# A nanobody against a PaaI family thioesterase

The target is a bacterial PaaI family thioesterase: MVAVESGRIRMRLSLRPEHLAPNGFLHAAVMITLADTACGYGALANLPQGASNFTTVELKCNFLGTARDGAIACDATPVHLGRSTQVWDAEVRDEASGQRLAMFRCTQLVLWPRS

The starting nanobody, numbered sequentially along its chain, is: QVQLQESGGGLVQAGGSLRLSCAASERISRFASVGWFRQGPGKEREFAAAIIIVNGRTYYADSVKGRFTISRDNDKNTVYLQMNSLKPDDTAVYYCAAEPNIQLDLEFKEEDMDYWGQGTQVTVSS

Here is the predicted structure of the unmutated complex.
């Protein structure tokens, strides 16, 4: 049902002053954390039957904008749900304006029990 | 329009148990989380329990850990709160609430909930 169709994950973070870098821009790492976490929820929800977990082997993030207050939102969607690997895309946006702040892609290695 | 309807409240003796239900008018899979808040007499409404729909992970306020269990039944579009070992301090109106996004900090805040039920009264007698 949902796992077959998508496994799409929506996440959000209300911004606080500690999320801003000393220069006043949103910390790049905060956006990465949001996107990576969203993809992780997706990967766990879409593990092949018999798999035990996943681990991230690669990620890339392109930063296209910033936000200083309000909230940022992230939508993660699967690109590839294989037996050995999964690829996930995520977008981070300013919740109020809809402005795209980051594009994110990661590759997950599917982990299987030894036996 | 999304509707949340609580049921199962009532009067119970201290040490007793109650099970609350929250029925949704739509599939609960459309929500990121569903949870319970409560408001005791003269107190602010506070978080009690929540469940992340996509993976079933549960979260509890310290005051209810070990005594309350949140669960879901996707087929019935219903979330449950099993309340055991009830205390007079648990007396409150219990509200079901739902939000469309998983919060990164996993703080279940009243202001992040888009949908609310009308509440059900739980009274725990001494």
């Amino acid at each position: 049902m949902v796992a077959v169709e998508s496994g799409r994950i929506r996440m959000r973070l209300s911004l606080r002053p500690e999320h801003l870098a000393p220069n006043g821009f949103l910390h790049a790492a905060v956006m990465i954390t949001l996107a990576d976490t969203a993809c992780g929820y997706g990967a766990l929800a879409n593990l092949p039957q018999g798999a035990s977990n996943f681990t991230t082997v690669e990620l890339k993030c392109n930063f296209l904008g910033t936000a200083r207050d309000g909230a940022i939102a992230c939508d993660a969607t699967p690109v590839h749900l294989g037996r050995s690997t999964q690829v996930w895309d995520a977008e981070v946006r300013d919740e109020a304006s809809g402005q795209r702040l980051a594009m994110f892609r990661c590759t997950q290695l599917v982990l299987w029990p030894r036996s | 329009q999304v509707q949340l309807q609580e049921s199962g409240g009532g009067l119970v003796q201290a040490g007793g148990s109650l099970r609350l239900s929250c029925a949704a008018s739509e599939r609960i899979s459309r929500f990121a989380s569903v949870g319970w808040f409560r408001q005791g007499p003269g107190k602010e409404r506070e978080f009690a329990a929540a469940i992340i729909i996509v993976n079933g992970r549960t979260y509890y306020a310290d005051s209810v850990k070990g005594r309350f269990t949140i669960s879901r039944d996707n087929d019935k579009n219903t979330v449950y709160l099993q309340m055991n070992s009830l205390k007079p301090d648990d007396t409150a109106v219990y509200y079901c609430a739902a939000e469309p996004n998983i919060q990164l900090d996993l703080e279940f805040k009243e202001e992040d909930m888009d949908y609310w039920g009308q509440g059900t009264q739980v009274t725990v007698s001494s």

Every structure and binding outcome described here comes from computation, and none from measurement.

## 1. D112G

The D112G variant is predicted to be a much weaker binder than the parent, the best design so far and at this point the starting nanobody. D112, in the binder's CDR3 loop, forms a salt bridge with R12 on a target strand. With glycine there, the complex cannot be modelled with confidence. The lost charge pairing is a likely cause, although glycine may also loosen the loop.

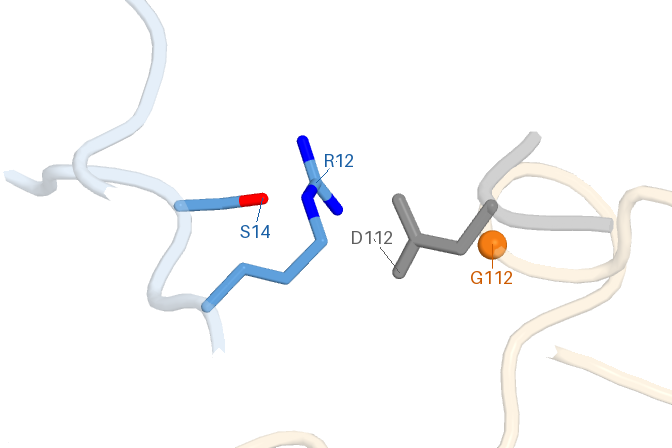
D112G beside target R12 and S14, with the old side chain in gray, the new one in orange and target residues in blue. Here and below, any dashes link polar atoms that lie close in one sampled model; the text counts only contacts that most of the models share.

## 2. E107Y

E107Y is computed to hurt binding badly. The CDR3 glutamate pairs with target R16, whereas the tyrosine finds no stable partner on the target. The loss of the salt bridge need not be the whole explanation, since a bulky ring in place of a charged group could also disturb the loop.

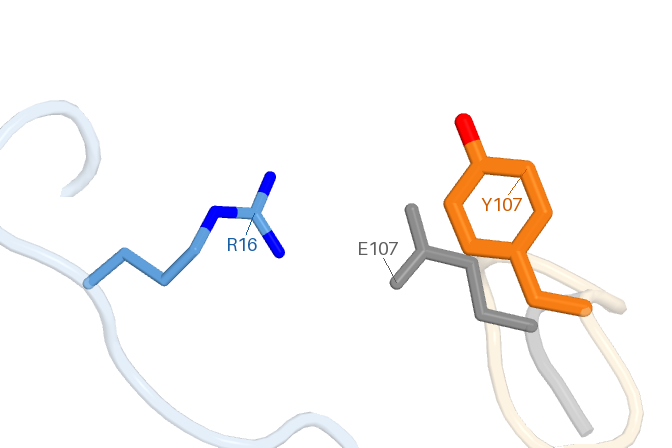
E107Y with target R16.

## 3. N101M

Predicted binding with N101M holds. Methionine at this CDR3 position lies against target R10, M11 and R12, just as asparagine does, so a more hydrophobic side chain brings no evident gain. The salt bridge from binder E107 to target R16 disappears with no net penalty, which suggests that it is dispensable. The original design remains the parent.

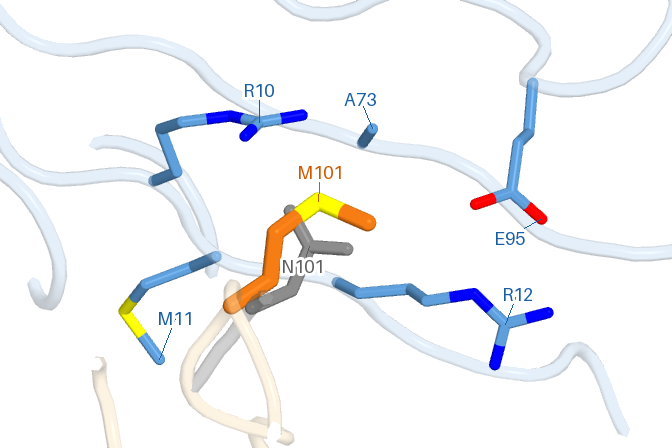
N101M with target R10, M11, R12, A73 and E95.

## 4. L104S

The L104S variant is expected to bind the target far more weakly. L104 of CDR3 nestles between target strand residues M11 and L13 and helix residues T33, L34 and T37, while its backbone hydrogen-bonds to that of target R12. The serine variant has no reliable docked structure. A short, polar side chain probably cannot fill this largely nonpolar pocket.

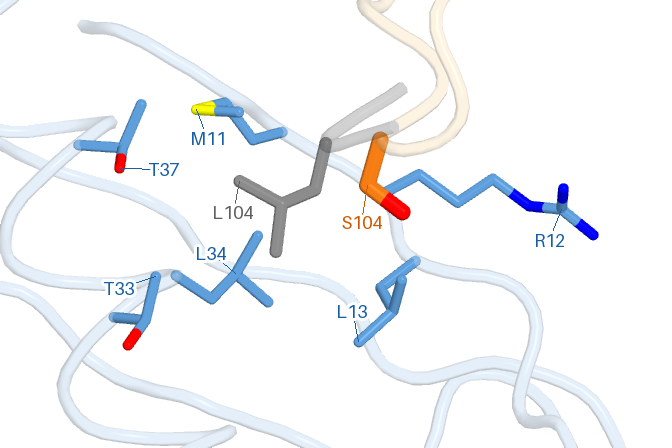
L104S with target M11, R12, L13, T33, L34 and T37.

## 5. S29L

If you make S29L, predicted binding stays about where it was. S29, in CDR1, has no lasting contact with the target, and leucine only grazes V4 in the target's N-terminal loop. So light a touch probably buries too little surface to matter, and the mutation is not kept.

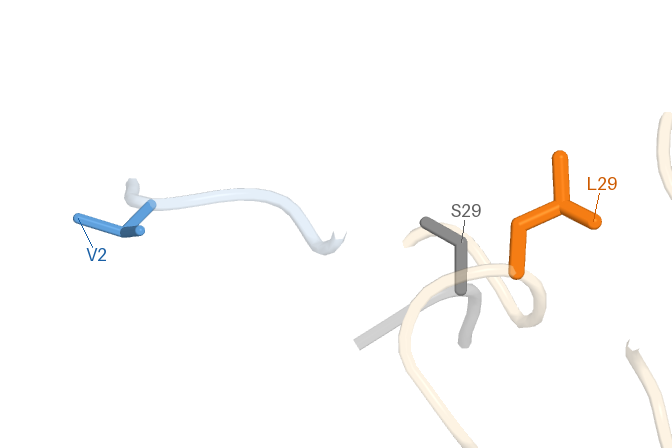
S29L with target V2.

## 6. L104G

Swapping in L104G leaves a much weaker binder in the predictions. Glycine removes the side chain that joins the target's strand and helix surfaces, and again no dependable binding mode emerges. Glycine could in principle still form the backbone hydrogen bond to target R12, so, taken with serine, the result points to a need for nonpolar bulk.

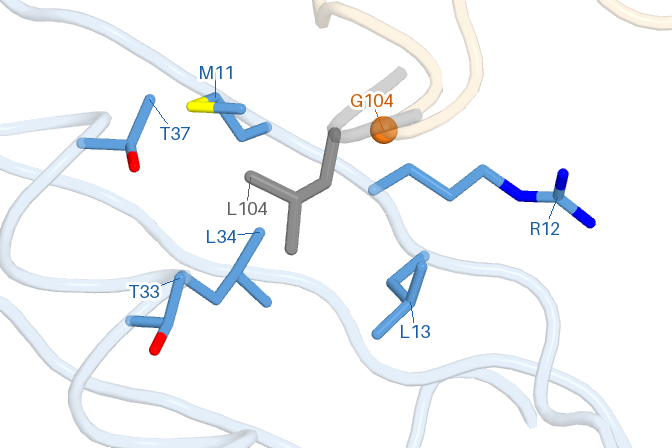
L104G with target M11, R12, L13, T33, L34 and T37.

## 7. V54T

The V54T variant is modelled as a far weaker binder than the parent. V54, in CDR2, rests on I9 of the target strand, while the threonine variant cannot be placed on the target with confidence. The two side chains have nearly the same shape, but threonine replaces a methyl group with a hydroxyl. Shielding that hydroxyl from water against an isoleucine may be costly, though one contact hardly accounts for so large an effect.

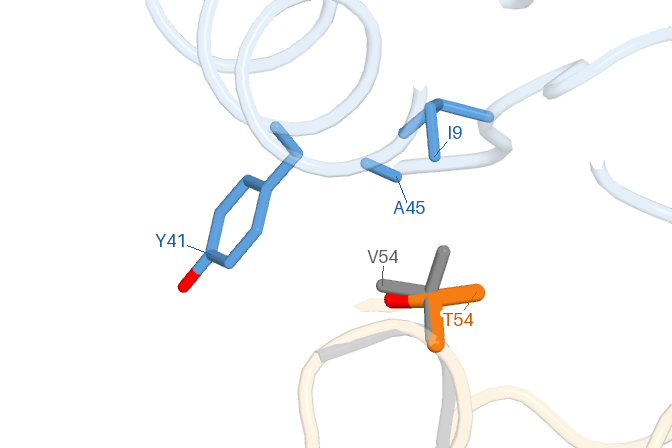
V54T, laid onto the parent's pose, with target I9, Y41 and A45.

## 8. N101Y

N101Y is computed to help binding. Tyrosine retains asparagine's contacts with target R10, M11 and R12, adds a hydrogen bond to R10 and reaches target A73. A broad ring with a polar tip plausibly suits this surface, where arginines offer both long aliphatic stems and hydrogen-bonding groups. Binder E107 again loses its salt bridge to target R16, yet the design improves. The N101Y variant becomes the parent.

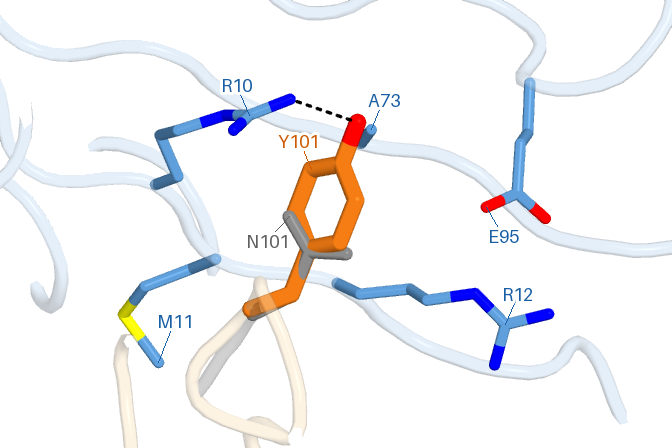
N101Y with target R10, M11, R12, A73 and E95.

## 9. Y101I

Predicted binding with Y101I worsens. Isoleucine still lies on target R10, M11 and R12, but gives up the hydrogen bond to R10 and the contact with A73. A new contact between binder V54 and target A45 does not compensate. Asparagine, methionine and isoleucine all cover the same strand segment, so tyrosine's advantage appears to come from its extra reach and hydrogen bond. Y101 stays.

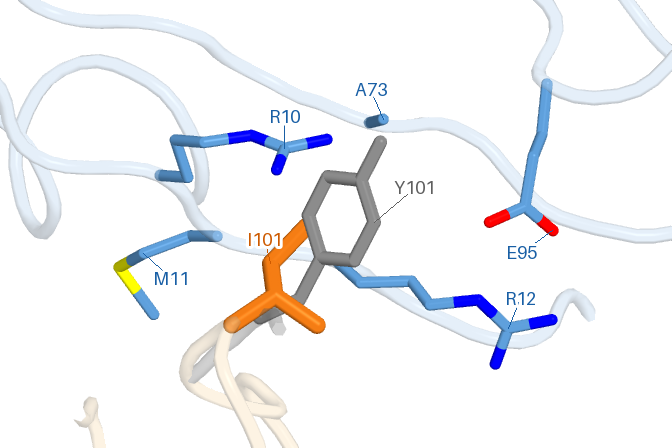
Y101I with target R10, M11, R12, A73 and E95.

## 10. E99D

The E99D variant is expected to bind the target better. Neither glutamate nor aspartate at this position, near the start of CDR3, makes a steady contact with the target. Elsewhere, R30 of CDR1 comes to rest on target V2. The shorter side chain may subtly reposition the loops, but the contacts give no direct explanation. E99D joins N101Y in the parent.

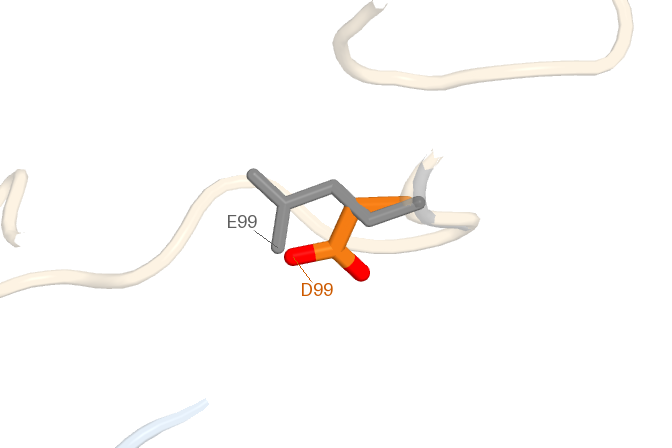
E99D, with no target residue close enough to be drawn.

## 11. R27Q+P100K+I102L

If you make R27Q+P100K+I102L, predicted binding goes down. In CDR1, glutamine loses the contact that R27 makes with target E5. In CDR3, lysine at 100 merely brushes target R10, as proline does. Leucine at 102 preserves isoleucine's backbone hydrogen bonds to target R10 and R12 and its packing against target M11 and Y41.

Binder Y101 also loses its hydrogen bond to target R10, and binder R30 leaves target V2. These losses may contribute, but the decline cannot be assigned to any single mutation, and none is kept.

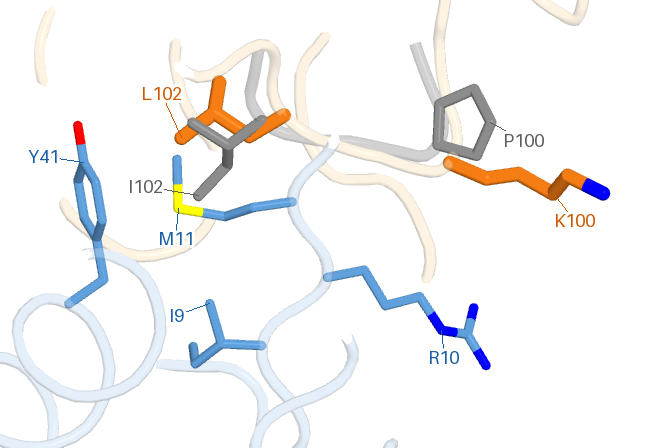
I102L and P100K with target I9, R10, M11 and Y41.

## 12. I102A

Swapping in I102A is predicted to weaken the binder greatly. Alanine keeps the backbone hydrogen bonds to target R10 and R12 and still touches M11 and Y41. Binder N55 and R30 lose their contacts with target Y41 and V2, respectively, while binder V54 gains one with target A45. Although position 102 has the same partners, a methyl group buries much less surface than isoleucine. Pairing with the target strand seems to need support from a substantial hydrophobic side chain.

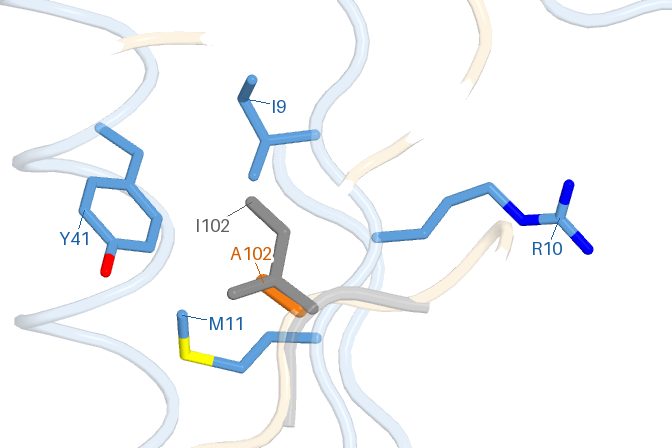
I102A with target I9, R10, M11 and Y41.

## 13. L104P

The L104P variant is computed to be a much weaker binder than the parent. Proline still meets target M11 and L13, but no longer reaches helix residues T33, L34 and T37, and the backbone hydrogen bond to R12 is gone. Binder Q103, N55 and R30 also lose their respective contacts with target R12, Y41 and V2. Proline's compact ring and lack of an amide hydrogen probably spoil both pocket filling and strand pairing.

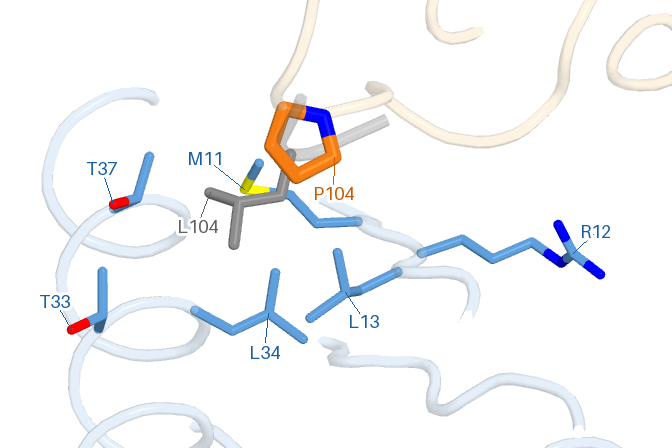
L104P with target M11, R12, L13, T33, L34 and T37.

## 14. P100V

In the predictions, P100V hurts binding. Valine packs against target R10, which proline only skims, while binder R30 loses touch with target V2. Closer local contact therefore does not guarantee a better design. Proline may help by holding CDR3 in shape just before the segment that pairs with the target strand, and it is retained.

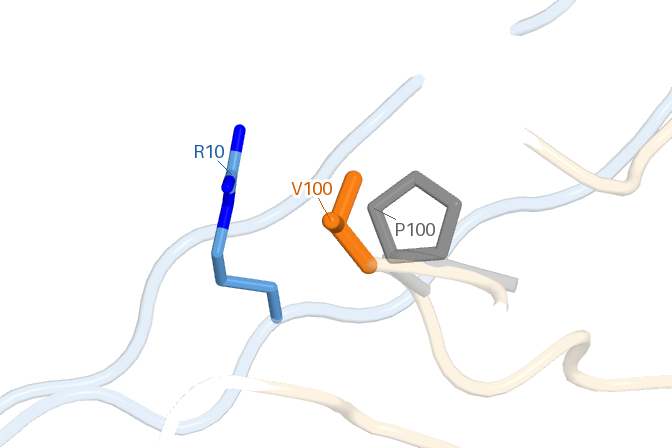
P100V with target R10.

## 15. I102E+L104Y+D112N

Predicted binding with I102E+L104Y+D112N worsens sharply. No trustworthy complex is obtained, so the new contacts are unknown. Glutamate would put a charge where isoleucine meets target M11 and Y41, tyrosine may be too large for leucine's pocket, and asparagine cannot form aspartate's salt bridge to target R12. Each is a plausible liability, but this trial does not separate them. The parent is unchanged.

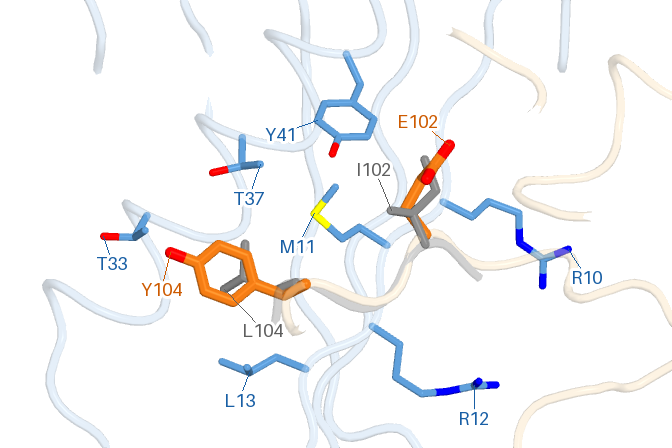
L104Y and I102E with target R10, M11, R12, L13, T33, T37 and Y41.

## 16. R30N+L104I+K109R

The R30N+L104I+K109R variant is expected to bind the target better. In CDR1, N30 lies against target V4, whereas R30 touches V2. I104 keeps all of leucine's pocket partners and the backbone hydrogen bond to target R12, consistent with a site that accepts branched aliphatic side chains of this size.

In CDR3, K109 only brushes target S14, and its replacement, R109, sits near the like charge of target R12, which would ordinarily be unfavorable. Binder N55 also loses contact with target Y41. The contacts do not clearly explain the gain, and no one mutation can take the credit. All three are carried forward.

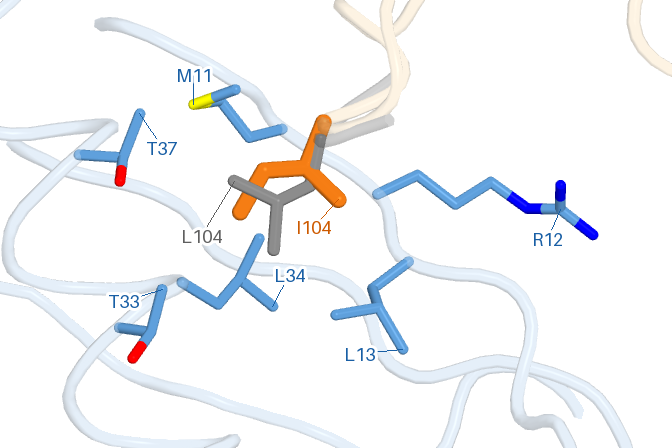
L104I with target M11, R12, L13, T33, L34 and T37.

## What the target asks of a binder

The best design carries R30N+E99D+N101Y+L104I+K109R. Its interface is modelled with confidence, and it is predicted to bind far better than the starting nanobody.

Its sequence is: QVQLQESGGGLVQAGGSLRLSCAASERISNFASVGWFRQGPGKEREFAAAIIIVNGRTYYADSVKGRFTISRDNDKNTVYLQMNSLKPDDTAVYYCAADPYIQIDLEFREEDMDYWGQGTQVTVSS

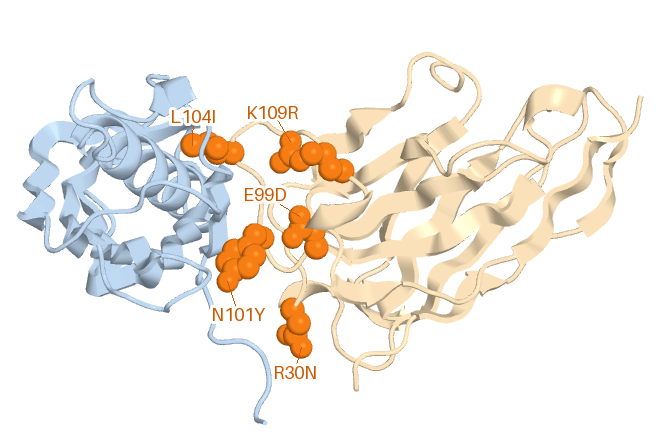
The final complex, with the target in pale blue, the binder in pale orange and side chains that differ from the start as orange spheres.

The predictions favor a CDR3 that pairs with the target strand, through backbone hydrogen bonds from binder positions 102 and 104 to target R10 and R12. Both positions call for sizeable aliphatic side chains: isoleucine at 102 against target M11 and Y41, and leucine or isoleucine at 104 in the pocket of target M11, L13, T33, L34 and T37.

Around this core, the models prefer binder Y101, which hydrogen-bonds to target R10 and reaches A73, D112 opposite target R12, and the nonpolar V54 on target I9. P100 and D99 are also favored, perhaps for their effect on loop shape. In the final design, binder Q103 hydrogen-bonds to target R12, and binder R27 and N30 touch target A3 and V4, though none of these positions is tested alone.

The predictions argue against alanine at binder position 102, serine, glycine or proline at 104, glycine at 112 and threonine at 54. They also disfavor tyrosine at 107, even though the final design does without a salt bridge to target R16.